# Side-chain swaps in a minibinder against a Mycolicibacterium cupin

The target is a cupin from Mycolicibacterium.

Target sequence: MPEVPPDPARTLFTDNPAIVDPHVTSIESFSRDADRLLVNFTAGTPDCFGVHPVTYETPDAVTVELRGGTPPESVGRMCIALAVHGTAEVALQAPLGSRQVLAVQ

Starting binder sequence: RRRFFSFRYRGDPPFRVRLRLRVDGRYYVLTFRAREFYMEEENGRIYFVAVLPSGMELAFDLDIYDIIRIEVV

All structures and outcomes below are computed predictions, and none has been confirmed by experiment.

## Glu40 to Asp and Ala59 to Glu

The starting binder, the current lead for now, cannot be placed reliably on the target, so its strand residues Glu40 and Ala59 have no known contacts. Swapping them to Asp and Glu is predicted to impair binding. The mutant's placement is also uncertain, leaving the loss unexplained.

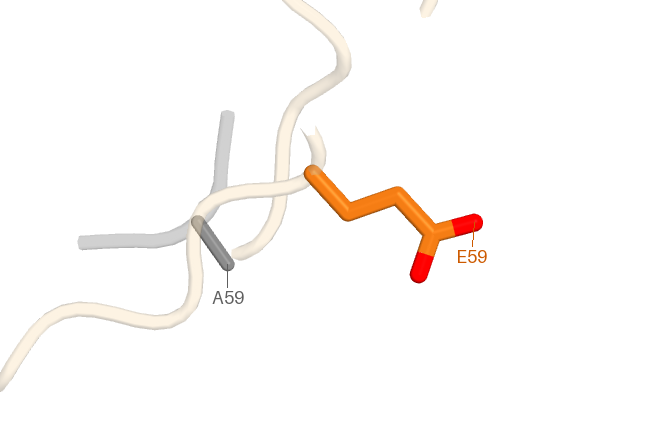
Ala59 to Glu, with the old binder overlaid on the new pose, the old side chain gray and the new orange; target residues, blue in close-ups, are too distant to appear. Only one of the repeated predictions is pictured each time, with dashes for its possible hydrogen bonds; only those that persist from model to model count as bonds in the text.

## Tyr47 to Val and Ser54 to His

If the binder acquires Tyr47 to Val in a strand and Ser54 to His in a loop, the complex is expected to be less stable. No dependable contacts show which swap is responsible.

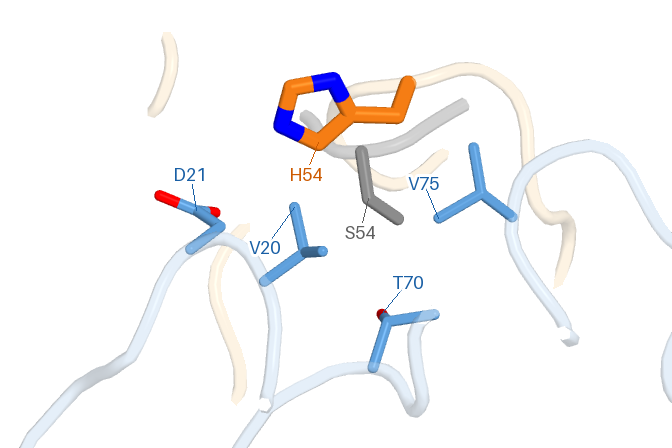
Ser54 to His, with target Val20, Asp21, Thr70 and Val75.

## Glu57 to Pro and Ala59 to Leu

Glu57 to Pro and Ala59 to Leu share a binder strand, and together they seem to hurt predicted binding. The binder remains unplaced, but proline lacks the amide hydrogen used in strand pairing, a plausible cost.

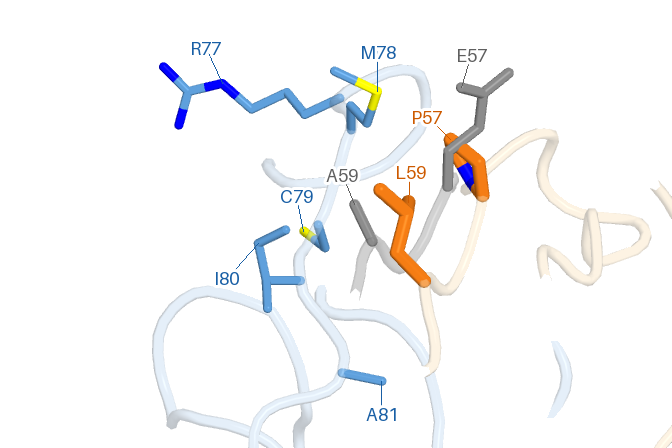
Glu57 to Pro and Ala59 to Leu, with target Arg77 through Ala81.

## Tyr28 to Arg

Tyr28 to Arg trades an aromatic ring on a binder strand for a flexible, charged chain. The swap is predicted to impair binding, with no reliable contacts to say why.

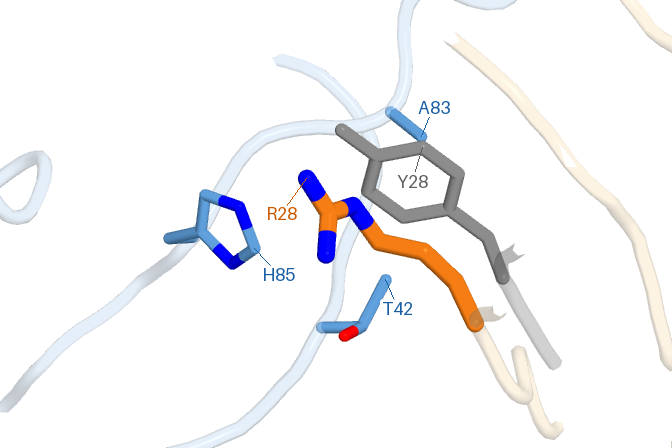
Tyr28 to Arg, with target Thr42, Ala83 and His85.

## Leu30 to Gln and Ser54 to Tyr

With Leu30 to Gln in a binder strand and Ser54 to Tyr in the loop, the modelled complex is less stable. Its geometry is unresolved, and either added polarity or added bulk could be the cause.

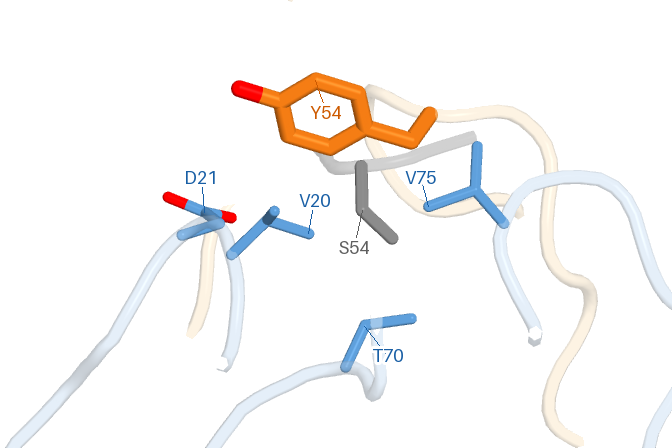
Ser54 to Tyr, with target Val20, Asp21, Thr70 and Val75.

## Tyr38 to Arg

Tyr38 to Arg, on another binder strand, seems not to matter for predicted binding. The mutant finds no definite position on the target, and the swap is not kept.

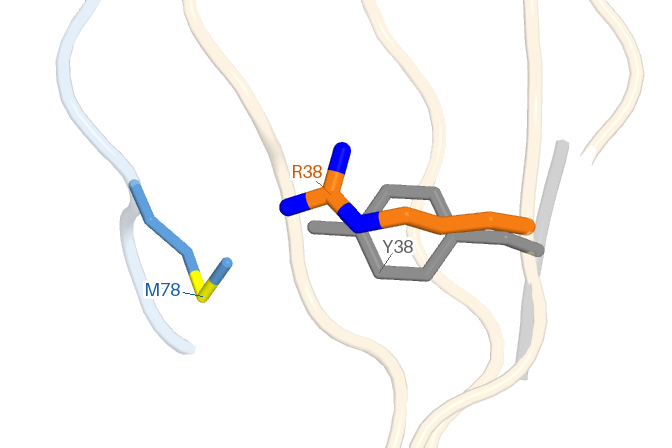
Tyr38 to Arg, with target Met78 and the old binder overlaid on the new pose.

## Thr31 to Val and Ser54 to His

Introduced into the binder together, the strand swap Thr31 to Val and the loop swap Ser54 to His weaken predicted binding. Contacts remain uncertain. Every mutant with a ring at position 54 has fared worse, which may reflect crowding, but each carries a second swap.

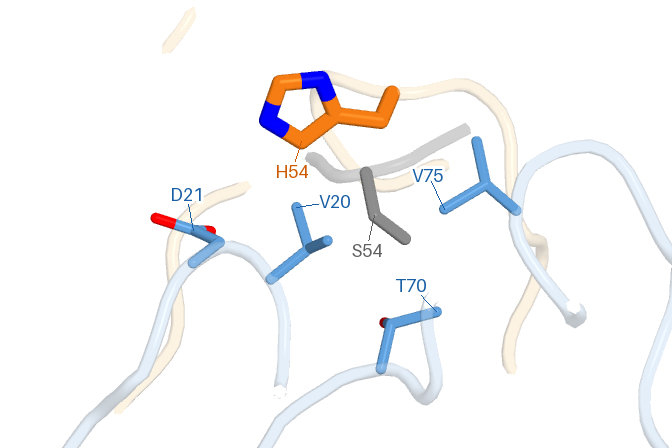
Ser54 to His, with target Val20, Asp21, Thr70 and Val75.

## Glu57 to Gln

Glu57 to Gln removes a binder charge while preserving side-chain size. The complex is expected to be about as stable as before, and the current lead stays. Placement is still unresolved, so this charge alone is probably not the obstacle.

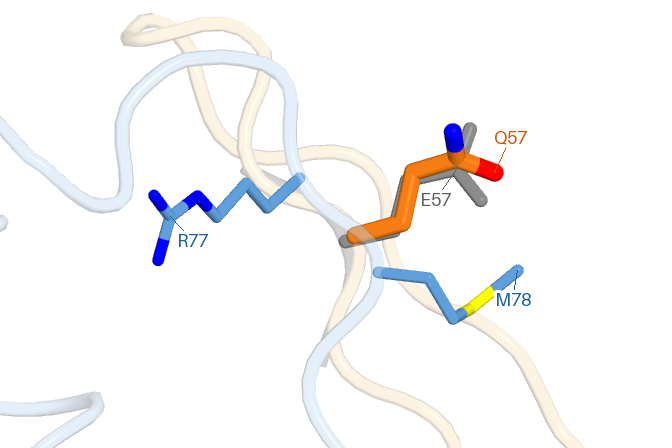
Glu57 to Gln, with target Arg77 and Met78.

## Glu57 to Ile

Glu57 to Ile puts a branched hydrocarbon at the same binder position and seems to hurt predicted binding. Isoleucine generally suits strands, but that appears insufficient to settle the binder on the target.

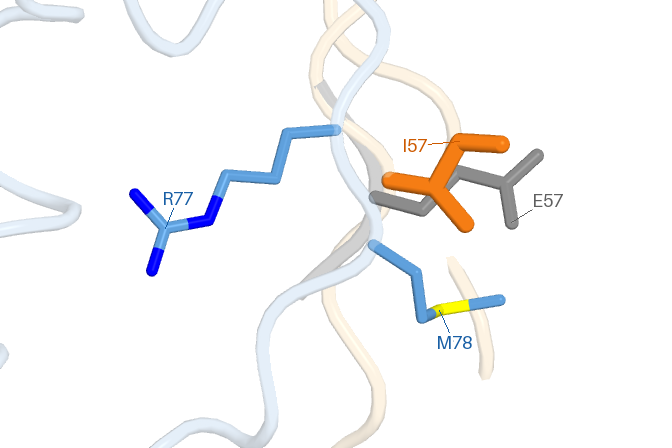
Glu57 to Ile, with target Arg77 and Met78.

## Ala59 to Leu

Ala59 to Leu, now alone, enlarges a binder side chain with no established contacts. The swap is predicted to improve binding, and this mutant becomes the current lead.

The binder now has a defined position. Its Leu59 rests against target Met78 and Ile80 and forms backbone hydrogen bonds with target Cys79 and Ala81. Leucine probably reaches a hydrophobic patch that alanine cannot, holding the backbones in register. Since the same swap fares worse alongside Pro57, proline is the likely cause of that earlier loss.

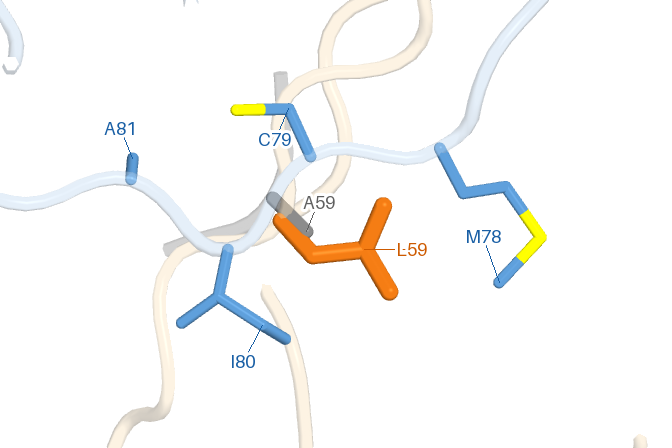
Ala59 to Leu, with target Met78, Cys79, Ile80 and Ala81.

## Pro53 to Ala and Glu57 to Thr

This mutant combines Pro53 to Ala with Glu57 to Thr. In the current lead, loop residue Pro53 lies against target Asp21, while Glu57 touches target Met78 and pairs with the backbone of target Arg77 and Cys79. With both swaps the complex is expected to be far more stable, and both are carried forward.

Binder Thr57 keeps the same contacts, and Ala53 only grazes target Asp21. Binder Tyr28 now reaches target Val84, and binder Gly55 gains a backbone hydrogen bond to target Gly76. A more flexible loop may let the pairing extend, or threonine may steady the strand, but neither swap is tested alone.

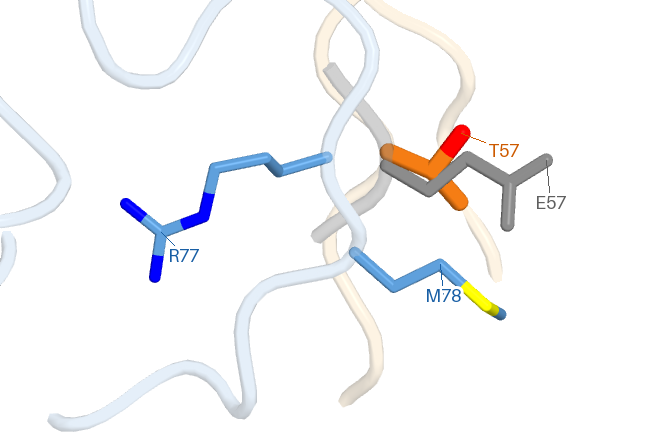
Glu57 to Thr, with target Arg77 and Met78.

## Asp12 to Glu

Asp12 to Glu lengthens a binder loop residue that has no lasting contact with the target. It seems not to matter for predicted binding and is dropped. Glu12 likewise stays clear of the interface, which probably explains the indifference.

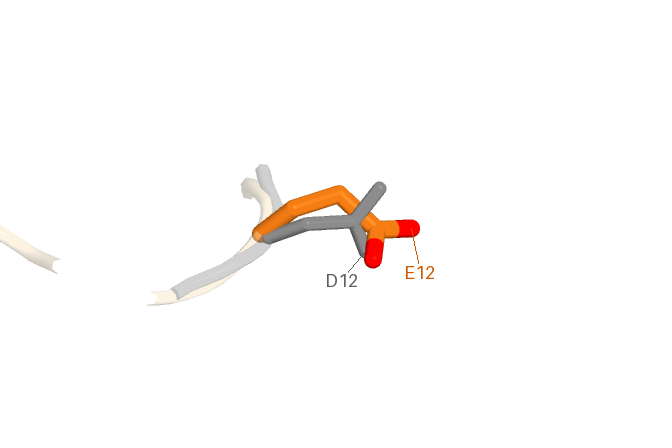
Asp12 to Glu, with no target residue near enough to draw.

## Leu21 to Glu and Tyr28 to Arg

Leu21 to Glu and Tyr28 to Arg place charges on two binder strands. Leu21 only brushes target Ala83, whereas Tyr28 lies across target Thr42, Ala83, Val84 and His85. The pair is predicted to impair binding severely. The binder loses its defined position, plausibly because the tyrosine's packing is gone, although this mutant cannot separate the swaps.

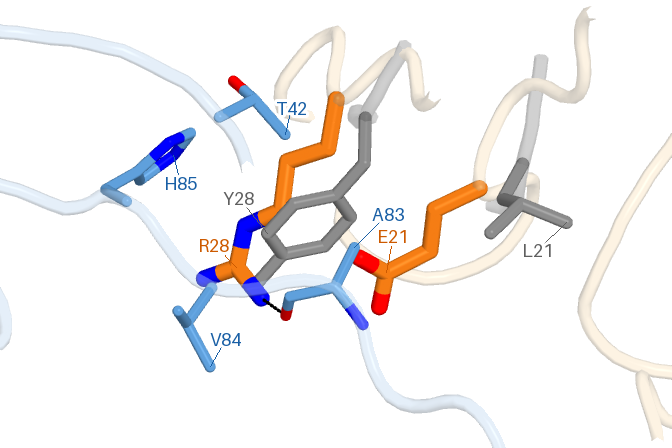
Leu21 to Glu and Tyr28 to Arg, with target Thr42, Ala83, Val84 and His85.

## Tyr28 to Arg in the current lead

Tyr28 to Arg alone removes the binder ring that covers target Thr42, Ala83, Val84 and His85. The modelled complex is far less stable, and the binder again cannot be placed. This swap is therefore sufficient for a large loss, probably because a flexible, charged chain covers the patch less well than a flat ring.

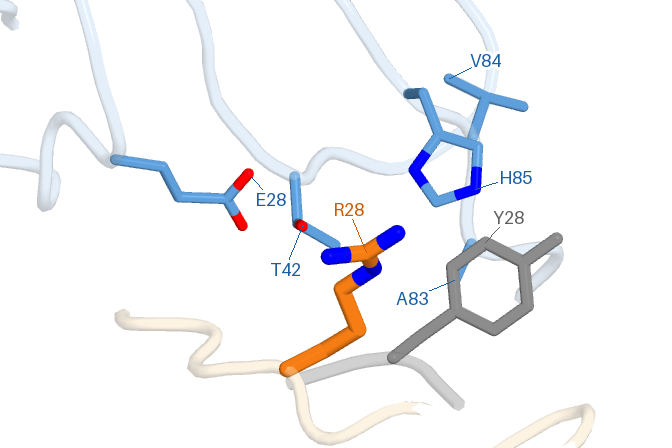
Tyr28 to Arg, with target Glu28, Thr42, Ala83, Val84 and His85.

## Tyr28 to Ile and Val29 to Gln

Tyr28 to Ile replaces the same ring, and Val29 to Gln changes a binder neighbour that just reaches target Thr42. Together they seem to hurt predicted binding badly.

Ile28 retains only target Thr42, and Gln29 makes no persistent contact. Binder Leu30 loses target Thr42 and Ala43, and binder Arg16 loses its hydrogen bond to the backbone of target Val24. New contacts from binder Arg26 to target His85, and from binder Leu58 to target Cys79 and Ala81, do not compensate. Position 28 may need breadth as well as hydrophobicity, though Gln29 could share the blame.

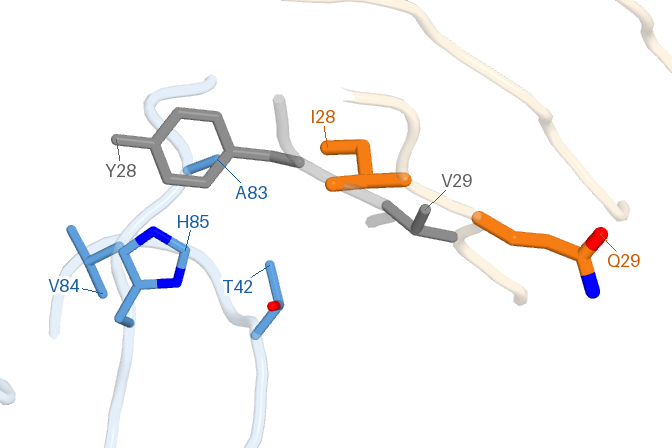
Tyr28 to Ile and Val29 to Gln, with target Thr42, Ala83, Val84 and His85.

## Ser54 to Asn and Leu59 to Ile

Here the binder takes Ser54 to Asn and Leu59 to Ile. Ser54 nestles against target Val20 and Thr70, hydrogen bonding to the latter, while Leu59 touches target Met78 and pairs with target Cys79 and Ala81. The swaps are predicted to weaken binding greatly.

No dependable arrangement remains. Asparagine may be too large for the serine's site, consistent with the histidine and tyrosine mutants, or isoleucine's branching beside the backbone may disturb the fit at position 59.

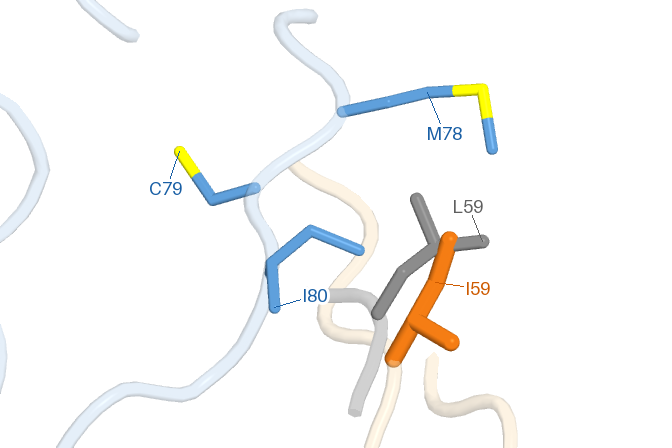
Leu59 to Ile, with target Met78, Cys79 and Ile80.

## Leu21 to Glu and Val72 to Pro

Leu21 to Glu and Val72 to Pro alter two binder strands. Leu21 skims target Ala83, and Val72 has no regular target partner. With both swaps the complex is expected to be more stable, and this mutant becomes the current lead.

Neither new residue holds a target contact. Elsewhere, binder Pro14 and Thr31 meet target His23, and binder Phe32 meets target Phe49. Binder Arg16, Tyr28 and Arg33 lose, respectively, a hydrogen bond to target Val24, contact with target Val84 and a salt bridge with target Asp21. The effect may be an indirect shift in seating, but the contacts do not reveal its cause.

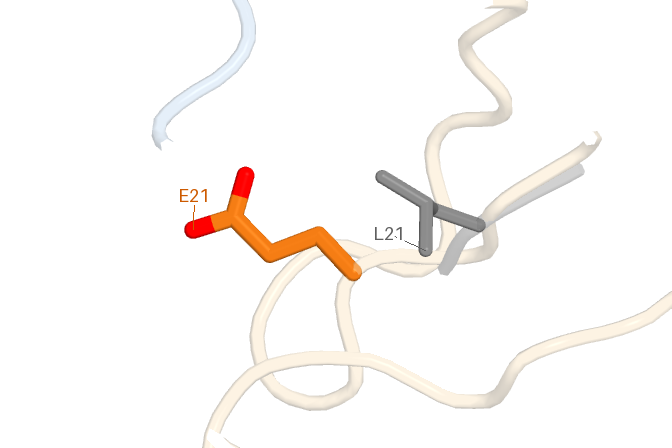
Leu21 to Glu, with the old binder overlaid on the new pose and no target residue near enough to draw.

## Leu58 to Met and Tyr65 to Phe

This mutant carries the binder strand swaps Leu58 to Met and Tyr65 to Phe. Leu58 sits against target Phe49, Cys79 and Ala81, while Tyr65 touches target Leu82 and hydrogen bonds to the backbone of target Ala83. The pair seems to hurt predicted binding severely.

Met58 only skims target Cys79 and Ala81. Phe65 keeps target Leu82 but, lacking a hydroxyl, loses the hydrogen bond. Binder Pro14, Phe32 and Arg33 also lose contacts, although Gly55 and Met56 gain some. Looser packing, the missing hydroxyl or both could account for the drop.

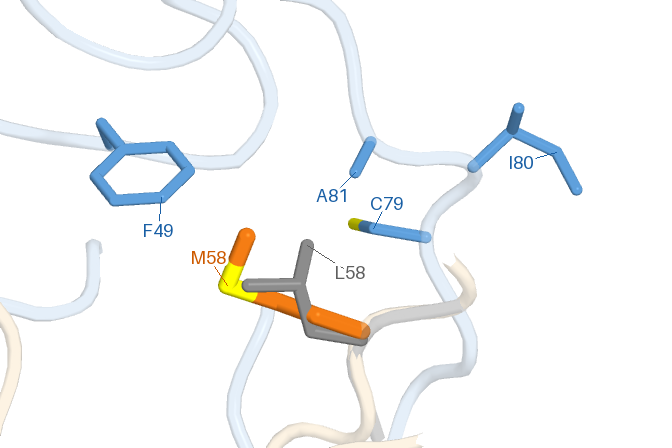
Leu58 to Met, with target Phe49, Cys79, Ile80 and Ala81.

## Tyr28 to Arg and Met56 to Leu

Tyr28 to Arg is paired here with Met56 to Leu. Binder Tyr28 covers target Thr42, Ala83 and His85, and binder strand residue Met56 touches target Cys48, Thr70 and Cys79. The swaps are predicted to impair binding greatly.

Arg28 hydrogen bonds to target His85 but loses the ring's packing, and Leu56 no longer reaches target Cys48. Binder Pro14 and Leu30 also lose contacts, while Gly55 and Tyr65 gain some. Arginine's earlier results suggest it could explain the loss, so the effect of Leu56 remains unknown.

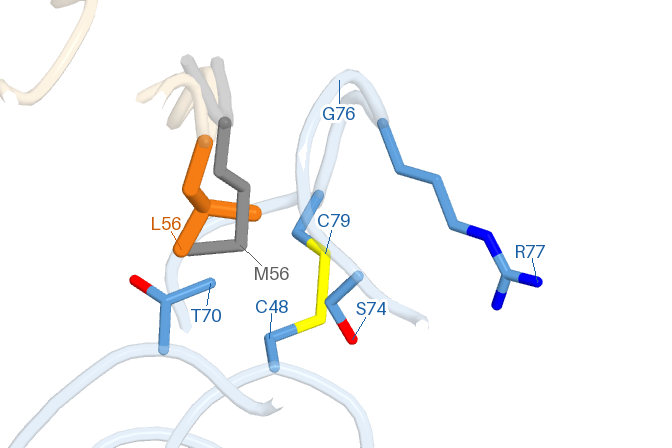
Met56 to Leu, with target Cys48, Thr70, Ser74, Gly76, Arg77 and Cys79.

## The swaps carried forward

The best design carries Leu21 to Glu, Pro53 to Ala, Glu57 to Thr, Ala59 to Leu and Val72 to Pro. It is predicted to bind far better than the starting binder, through a confidently modelled interface.

Final binder sequence: RRRFFSFRYRGDPPFRVRLRERVDGRYYVLTFRAREFYMEEENGRIYFVAVLASGMTLLFDLDIYDIIRIEPV

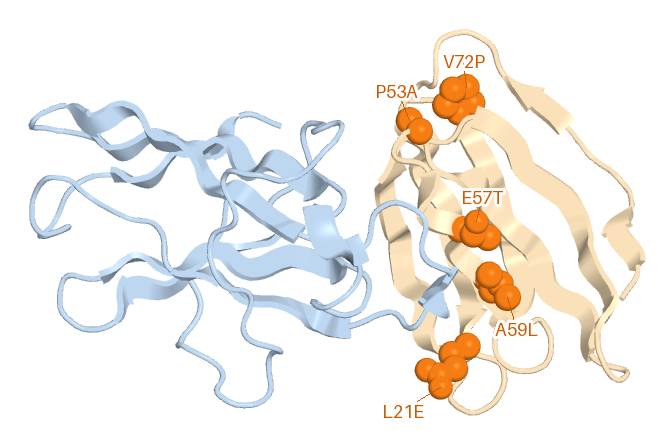
The whole final complex, with the target pale blue, the binder pale orange and side chains that differ from the start as orange spheres.

## What this target wants from a binder

The predictions favor a binder strand whose positions 57 and 59 pair with the backbone of target Arg77, Cys79 and Ala81. Leucine at 59, against target Met78 and Ile80, is the only gain traced to a single swap. Binder Met56, Leu58 and Phe60 extend the hydrophobic contact, and Thr57 is favored in combination with Ala53.

Around this strand, the predictions favor tyrosine at binder position 28, over target Thr42, Ala83 and His85. Paired swaps suggest, less firmly, a small hydrogen-bonding serine at 54 for target Thr70 and a tyrosine at 65 for the backbone of target Ala83. Binder residues 30 to 33 add packing on the target, including Ala43, His23 and Phe49, while Glu21 with Pro72 appears to help indirectly.

The clearest things to avoid in the binder are arginine at 28 and, at least in the early designs, proline or isoleucine at 57. Larger residues at 54, isoleucine at 28 or 59, methionine at 58 and phenylalanine at 65 are disfavored only as members of pairs, but they warn that even conservative swaps at this interface can cost much of the predicted binding.